# Substitutions in a minibinder against an imm11 family protein

Target, an imm11 family protein from Selenomonas: MSAFYILFAETCVEDYVAQGPEIETIRAACATDAWQFLSREPLHVPLAEDSGTLFPDFLMAGNGTIPLASPRMTAALTAAGVKDYDLWRQPVYLEDAELGISERYELILPPAIQALDTARSTYQERTYDHHVIRTATDIVIDPAAVGRLQYFRLRDVTNTELIITEHLKEALTAARLENVHFSALKDQEV

Starting binder, 66 residues: QSRYAHNYFSPKQQEVIEIVKALFNSGEDKLKEVEASGEGSEEIKEEIREEMKGILKLAAEVLKNL

The predicted pose of the binder on its target:
């Protein structure tokens, strides 16, 4: 049992989303916490060739960088108390016009916060001008920095892991969502 | 080497991400300075935001080619 978990989708060799300049821009924005510079307009993107035959509740597109949630998953987040004002949300339709497929997802991005416990985590860092950017190999979260958030990322850390509380992990488990997985993080006190 | 194998960025790509995050932090600092100065010309703020959007598009291109 842990206070925090990494939320992830099962790794897929074949991404569900075809490559293209819009997806590459979204991937870069997700990797750099720059999603405020994306359009909020609904996005219509082609399905990748040989995508899976099922559309699970959670996908990590763009080689594990772009979190896409089904309507069932976004409803579970809301029911668990994740607030809309704590999310970046953009509708994303995965489409194949020849087959008549249009599957609705949502890009769901949490706030990036300064929650890495630098005394207990293992990381490398570089300073660019006066900005310190870290890459962690062993993540310990500072619970005081998290406050009331249930879904967040680490600001100024190159790791793109999506981090959730135990409460949210339990709520998502109870919702019986497809392709939602968790990996426990070490606790600050342990 | 991360035990959290949920992102797929190489060491070179991670270095680009570091640089780009630092550039966005600098852009945010500039926006805050313009806002705090009380001379908050929307034109100046929009120029900074457009520069940051350009940096994002460049980062996407660089990451794709690494």
């Amino acid at each position: 049992m842990s206070a925090f978990y990494i939320l992830f989708a099962e790794t897929c060799v074949e991404d569900y989303v075809a490559q293209g300049p819009e997806i590459e821009t979204i991937r870069a924005a997700c990797a750099t916490d720059a999603w405020q510079f994306l359009s909020r307009e609904p996005l219509h993107v082609p399905l990748a060739e040989d995508s899976g035959t099922l559309f699970p509740d959670f996908l990590m597109a763009g080689n594990g960088t772009i979190p896409l949630a089904s309507p069932r998953m976004t409803a579970a987040l809301t029911a668990a108390g994740v607030k809309d004002y704590d999310l970046w949300r953009q509708p994303v339709y995965l489409e194949d016009a020849e087959l008549g497929i249009s599957e609705r997802y949502e890009l769901i991005l949490p706030p990036a916060i300064q929650a890495l416990d630098t005394a207990r985590s293992t990381y490398q860092e570089r300073t660019y001008d006066h900005h310190v950017i870290r890459t962690a190999t062993d993540i310990v979260i500072d619970p005081a920095a998290v406050g009331r958030l249930q879904y967040f990322r680490l600001r100024d850390v190159t790791n793109t892991e999506l981090i959730i509380t135990e409460h949210l992990k339990e709520a998502l488990t109870a919702a019986r969502l497809e392709n939602v997985h968790f990996s426990a993080l070490k606790d600050q006190e342990v | 080497q991360s035990r959290y194998a949920h992102n797929y960025f190489s060491p070179k790509q991670q270095e680009v991400i570091e640089i780009v995050k630092a550039l966005f932090n600098s852009g945010e600092d500039k926006l805050k300075e313009v806002e705090a100065s009380g001379e908050g010309s929307e034109e100046i703020k929009e120029e900074i935001r457009e520069e940051m959007k350009g940096i994002l598009k460049l980062a996407a291109e660089v990451l794709k080619n690494l």

The binder's first helix lies across target Tyr128, His131, Ile133 and Thr158, flanked by the charged Asp33, Arg126, Arg155 and Asp156. Its second helix meets target Ala28, Ala29 and Phe37. All structures and outcomes here are computed, not measured. Each mutant is made from and compared with the current lead, initially the starting binder.

## 1. Positions 8, 18 and 25

This mutant changes tyrosine 8 to tryptophan, glutamate 18 to aspartate and asparagine 25 to arginine. Tyr8 grazes the target, Glu18 pairs with target Arg126, and Asn25 hydrogen-bonds to target Arg155 and Asp156.

Predicted affinity is about the same, and the lead stands. Asp18 keeps the salt bridge, while Arg25 pairs with target Asp156 but sits near Arg155, so attraction and repulsion may cancel.

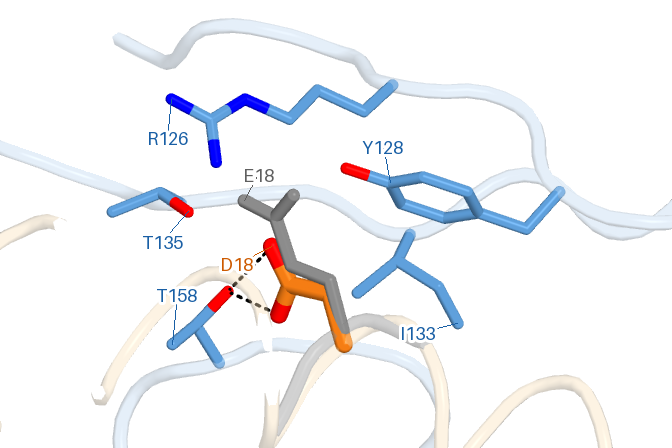
Glutamate 18 to aspartate (old side chain gray, new orange), with target Arg126, Tyr128 and Thr158 in blue. These views use one predicted model apiece and draw its polar contacts as dashes; the discussion ignores those that don't recur across predictions.

## 2. Positions 4, 6 and 17

The substitutions are tyrosine 4 to isoleucine, histidine 6 to tryptophan and isoleucine 17 to tryptophan. Tyr4 hydrogen-bonds to target Asp138 and Ile139, His6 touches target Phe8, and Ile17 meets target Ala31 and Thr158.

The mutant ranks lower. The binder shifts, and both new loop residues only skim the surface. Trp17 reaches target Thr32 and Thr160, but its bulk may displace the helix.

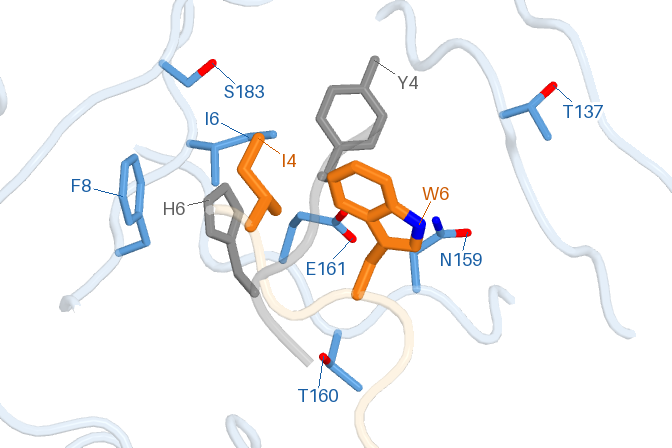
Tyrosine 4 to isoleucine and histidine 6 to tryptophan, with target Phe8, Asn159 and Ser183.

## 3. Positions 4, 24 and 27

This mutant combines tyrosine 4 to histidine, phenylalanine 24 to arginine and glycine 27 to alanine. Tyr4 lies against target Asp138 and Ile139. On the first helix, Phe24 covers target Thr32, Ala34 and Phe37, while Gly27 has no stable contact.

Predicted affinity rises, and this becomes the current lead. Arg24 forms salt bridges with target Asp33 and Asp156, Ala27 touches target Phe37, and His4 has no steady partner. Matching the acidic pair probably helps, although no substitution is tested alone.

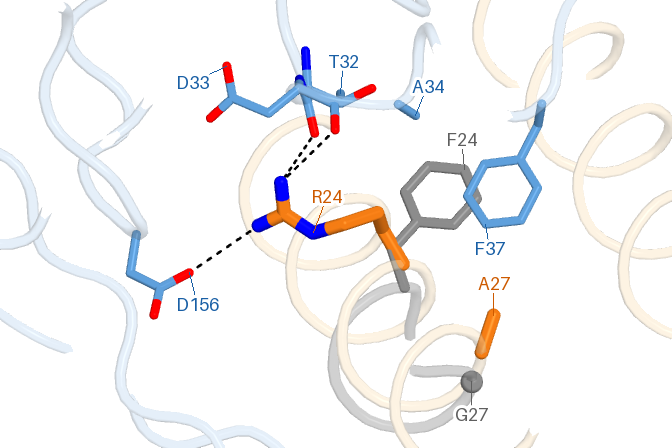
Phenylalanine 24 to arginine and glycine 27 to alanine, with target Asp33, Phe37 and Asp156.

## 4. Positions 5, 22 and 24

The changes are alanine 5 to asparagine, alanine 22 to asparagine and arginine 24 to lysine. Ala5 touches target Asn159, Ala22 sits against target Tyr128 and His131, and Arg24 bridges the acidic pair.

The ranking is essentially unchanged, so the lead stays. In a shifted pose, Asn22 hydrogen-bonds to target His131, and Lys24 stays beside target Asp33 without the salt bridges. Its retained positive charge may soften that loss.

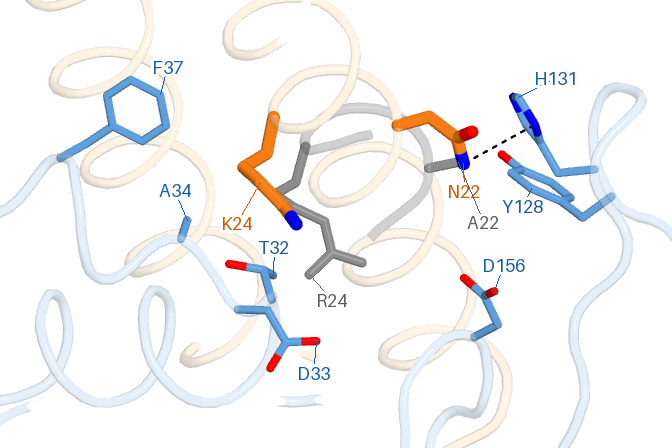
Arginine 24 to lysine and alanine 22 to asparagine, with target Asp33, His131 and Asp156.

## 5. Positions 7, 56 and 66

This mutant changes asparagine 7 to glutamine, leucine 56 to isoleucine and leucine 66 to phenylalanine. Leu56, on the second helix, rests on target Ala28, Ala29 and Ala34; the others make little or no contact.

Predicted affinity is far lower, and the binder cannot be placed reliably. A β-branched residue may fit poorly at position 56, but there are no contacts to confirm this.

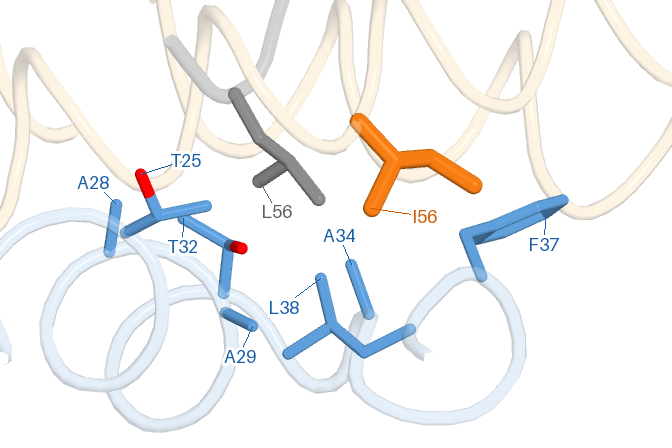
Leucine 56 to isoleucine, overlaid on the lead's pose, with target Ala28, Ala29 and Ala34.

## 6. Positions 3, 22 and 66

Here the substitutions are arginine 3 to lysine, alanine 22 to lysine and leucine 66 to arginine. Arg3 brushes target Ser183, Ala22 faces target Tyr128 and His131, and Leu66 has no regular partner.

The set is computed to be strongly unfavorable. No dependable binding mode emerges, possibly because a long lysine crowds the rings facing position 22.

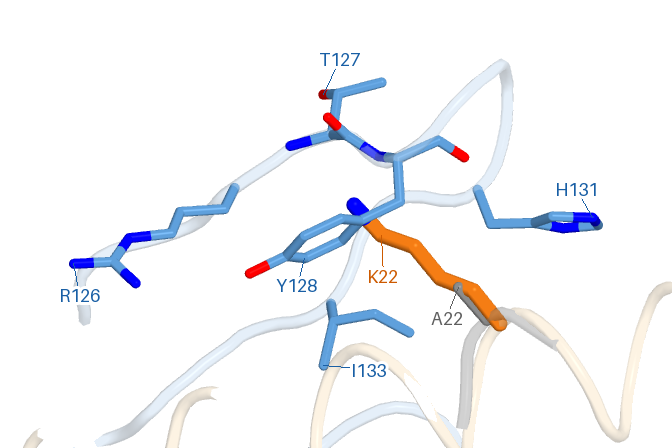
Alanine 22 to lysine, overlaid on the lead's pose, with target Tyr128 and His131.

## 7. Positions 5, 14 and 52

The mutant carries alanine 5 to proline, glutamine 14 to methionine and methionine 52 to arginine. Ala5 contacts target Asn159, Gln14 hydrogen-bonds to target Thr135, and Met52 lies on target Phe37.

It ranks far lower. Pro5 meets target Ile6 and Phe8, Met14 loses the hydrogen bond, and Arg52 still touches the ring. The lost bond and a charge in a nonpolar patch may both contribute.

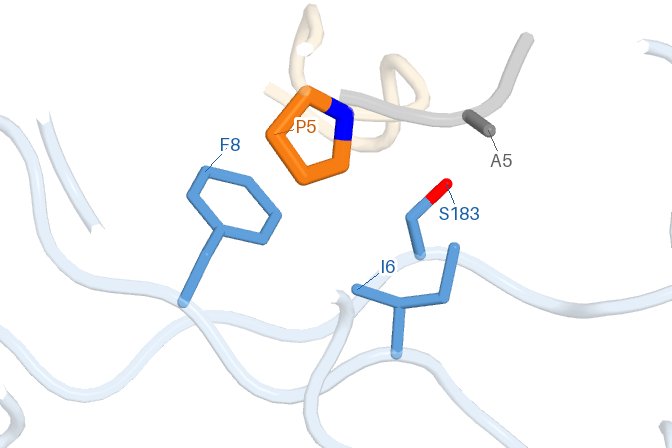
Alanine 5 to proline, with the lead overlaid on the new pose, near target Ile6 and Phe8.

## 8. Positions 21 and 24

Both substitutions lie on the first helix: lysine 21 to tyrosine and arginine 24 to tyrosine. Each original residue pairs with target Asp33, and Arg24 also with target Asp156.

Predicted affinity falls sharply. Tyr21 contacts target Thr32 and Ile133, and Tyr24 reaches target Phe37, but the salt bridges are gone. The acidic pair is probably left under bulky rings without a countercharge.

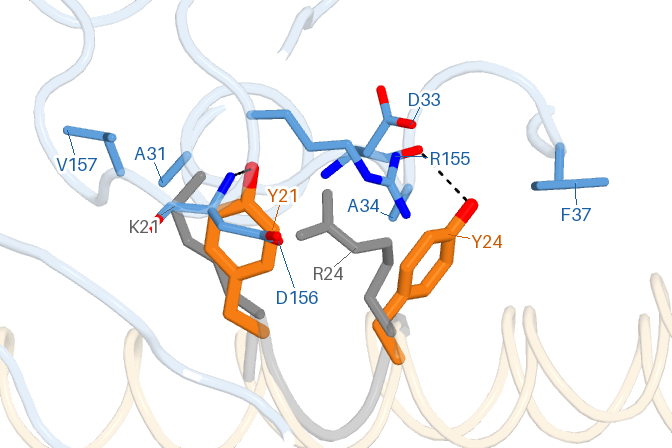
Lysine 21 to tyrosine and arginine 24 to tyrosine, with target Asp33, Phe37 and Asp156.

## 9. Positions 8 and 53

This mutant changes tyrosine 8 to valine and lysine 53 to glutamate. In the current lead, Tyr8 touches target Asn63 and Gly64, and Lys53 lies along target Phe37.

Predicted affinity holds roughly level, and neither change is kept. Val8 disengages and Glu53 only grazes the ring, suggesting that the original contacts contribute little.

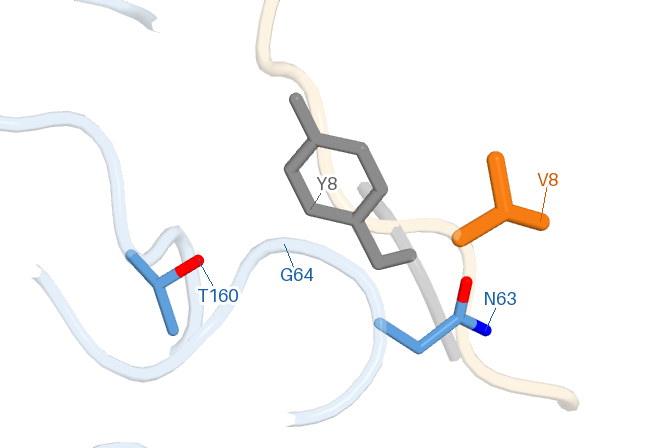
Tyrosine 8 to valine, with target Asn63 and Gly64.

## 10. Positions 18 and 25

The substitutions are glutamate 18 to arginine and asparagine 25 to histidine. Glu18 bonds with target Arg126 and Tyr128, and Asn25 with target Arg155 and Asp156.

The pair is computed to be highly unfavorable. The binder docks differently, and both positions lose their partners. Charge reversal opposite target Arg126 is a likely cause, since aspartate is tolerated there.

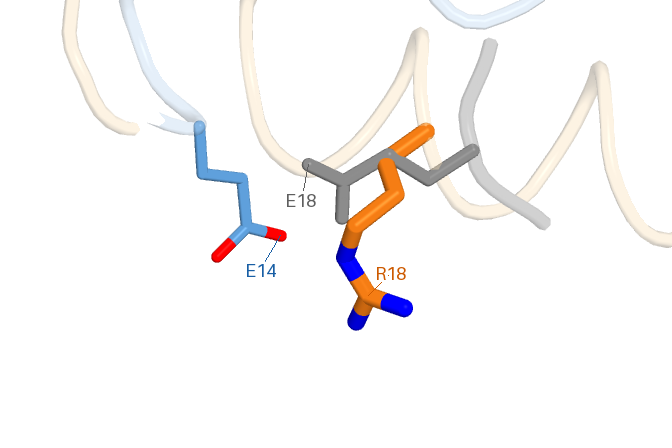
Glutamate 18 to arginine, with the lead overlaid on the new pose, near target Glu14.

## 11. Positions 3, 28 and 65

This mutant combines arginine 3 to lysine, glutamate 28 to proline and asparagine 65 to histidine. Glu28 bonds with target Gln36 and Arg155; the others make only glancing contact.

It ranks much lower, with no trustworthy pose. Proline removes the carboxylate and may also distort the first helix.

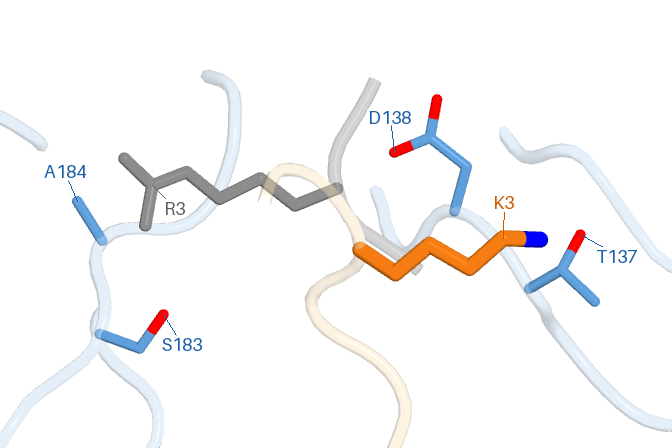
Arginine 3 to lysine, with target Asp138 and Ser183.

## 12. Positions 22, 24 and 53

The changes are alanine 22 to valine, arginine 24 to leucine and lysine 53 to asparagine. Ala22 adjoins target Tyr128 and His131, Arg24 engages the acidic pair, and Lys53 touches target Phe37.

Predicted affinity is much lower. Val22 adds contact with target Ile133, but Leu24 and Asn53 scarcely reach the surface. Losing the charge at position 24 again seems costly.

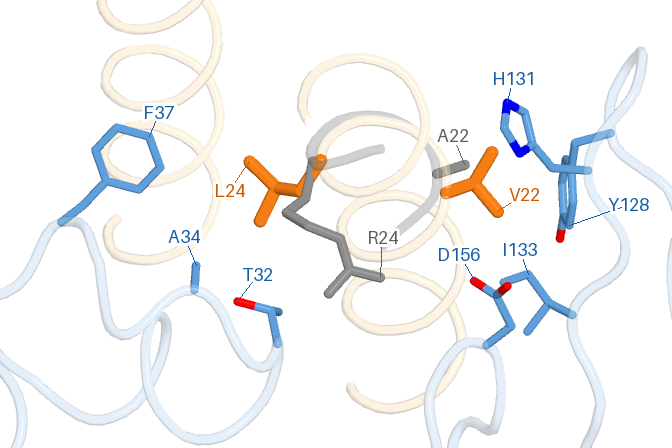
Arginine 24 to leucine and alanine 22 to valine, with target Tyr128, Ile133 and Asp156.

## 13. Positions 21 and 49

This mutant changes lysine 21 to methionine and arginine 49 to tyrosine. Lys21 lies among target Thr32, Ile133 and Val157, pairing with target Asp33 but close to Arg153. Binder Arg49 touches target Phe37.

Predicted affinity is higher, and the mutant becomes the current lead. Met21 keeps the packing and extends it to target Asp156 and Thr158, while Tyr49 meets the same ring. A flexible, neutral chain may suit position 21 by avoiding repulsion from target Arg153, though Tyr49 could share the credit.

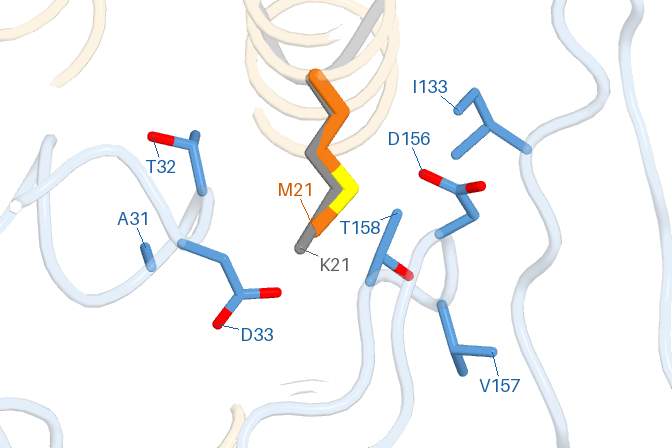
Lysine 21 to methionine, with target Thr32, Ile133 and Val157.

## 14. Positions 3, 5 and 53

The substitutions are arginine 3 to leucine, alanine 5 to serine and lysine 53 to arginine. Arg3 and Ala5 brush target Glu161, and Lys53 rests on target Phe37.

The mutant ranks alongside the lead, which is retained. Arg53 hydrogen-bonds to the backbone of target Phe37, while Leu3 and Ser5 lose contacts that were probably marginal.

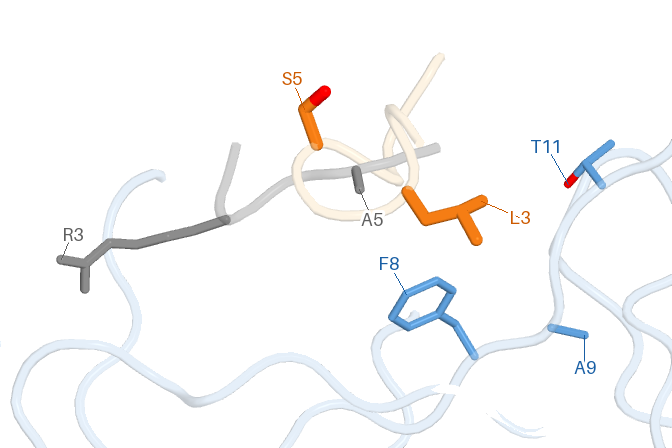
Arginine 3 to leucine and alanine 5 to serine, with the lead overlaid on the new pose, near target Phe8, Ala9 and Thr11.

## 15. Positions 5 and 26

This mutant changes alanine 5 to serine and serine 26 to aspartate. Ala5 skims target Glu161, and Ser26 hydrogen-bonds to target His131.

Predicted affinity is little changed, and the lead remains. Asp26 preserves the hydrogen bond, which may explain the tolerance; a bond from the Ser5 backbone to target Glu161 brings no evident gain.

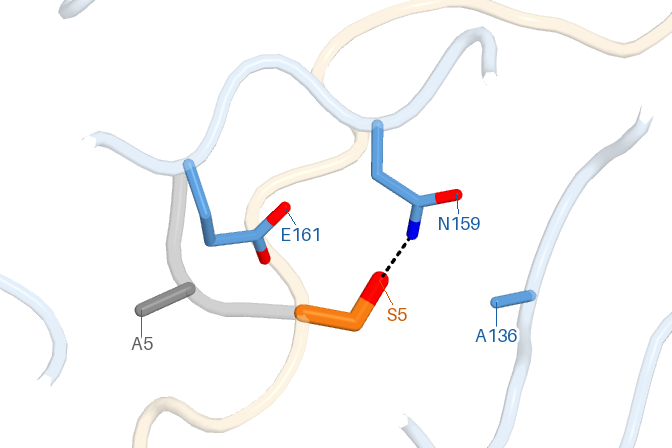
Alanine 5 to serine, with the lead overlaid on the new pose, near target Asn159 and Glu161.

## Final design and target preferences

Mutant 13 is the best design and ranks far higher than the start. It carries His4, Met21, Arg24, Ala27 and Tyr49.

Final sequence: QSRHAHNYFSPKQQEVIEIVMALRNSAEDKLKEVEASGEGSEEIKEEIYEEMKGILKLAAEVLKNL

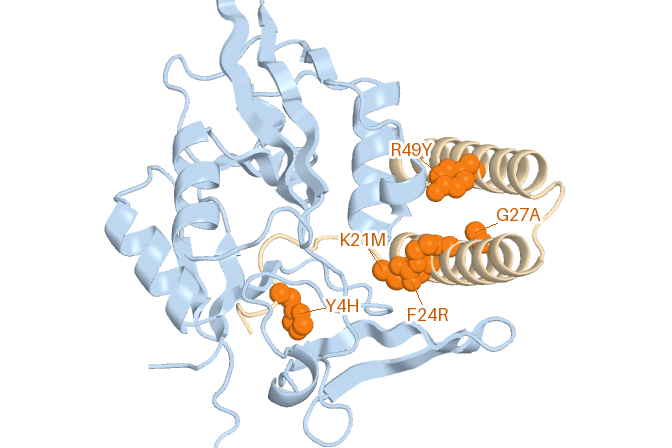
The final complex, with the target pale blue, the binder pale orange and side chains that differ from the start as orange spheres.

The predictions favor an interface carried by the binder's first helix. They point to an acid at 18 for target Arg126, a flexible nonpolar chain at 21, and a positive charge at 24 for target Asp33 and Asp156. Binder Gln14, Asn25 and Glu28 supply polar bonds, and a compact residue suits position 22. Binder Ala27, Tyr49 and Met52 surround target Phe37, while Leu56 covers the target's nearby alanines. Binder positions 3, 5, 8 and 53 appear more tolerant.

Because substitutions come in groups, individual effects remain inferences. With that caveat, the predictions disfavor a positive charge at 18, aromatic rings at both 21 and 24, leucine at 24, lysine at 22 and proline within the first helix.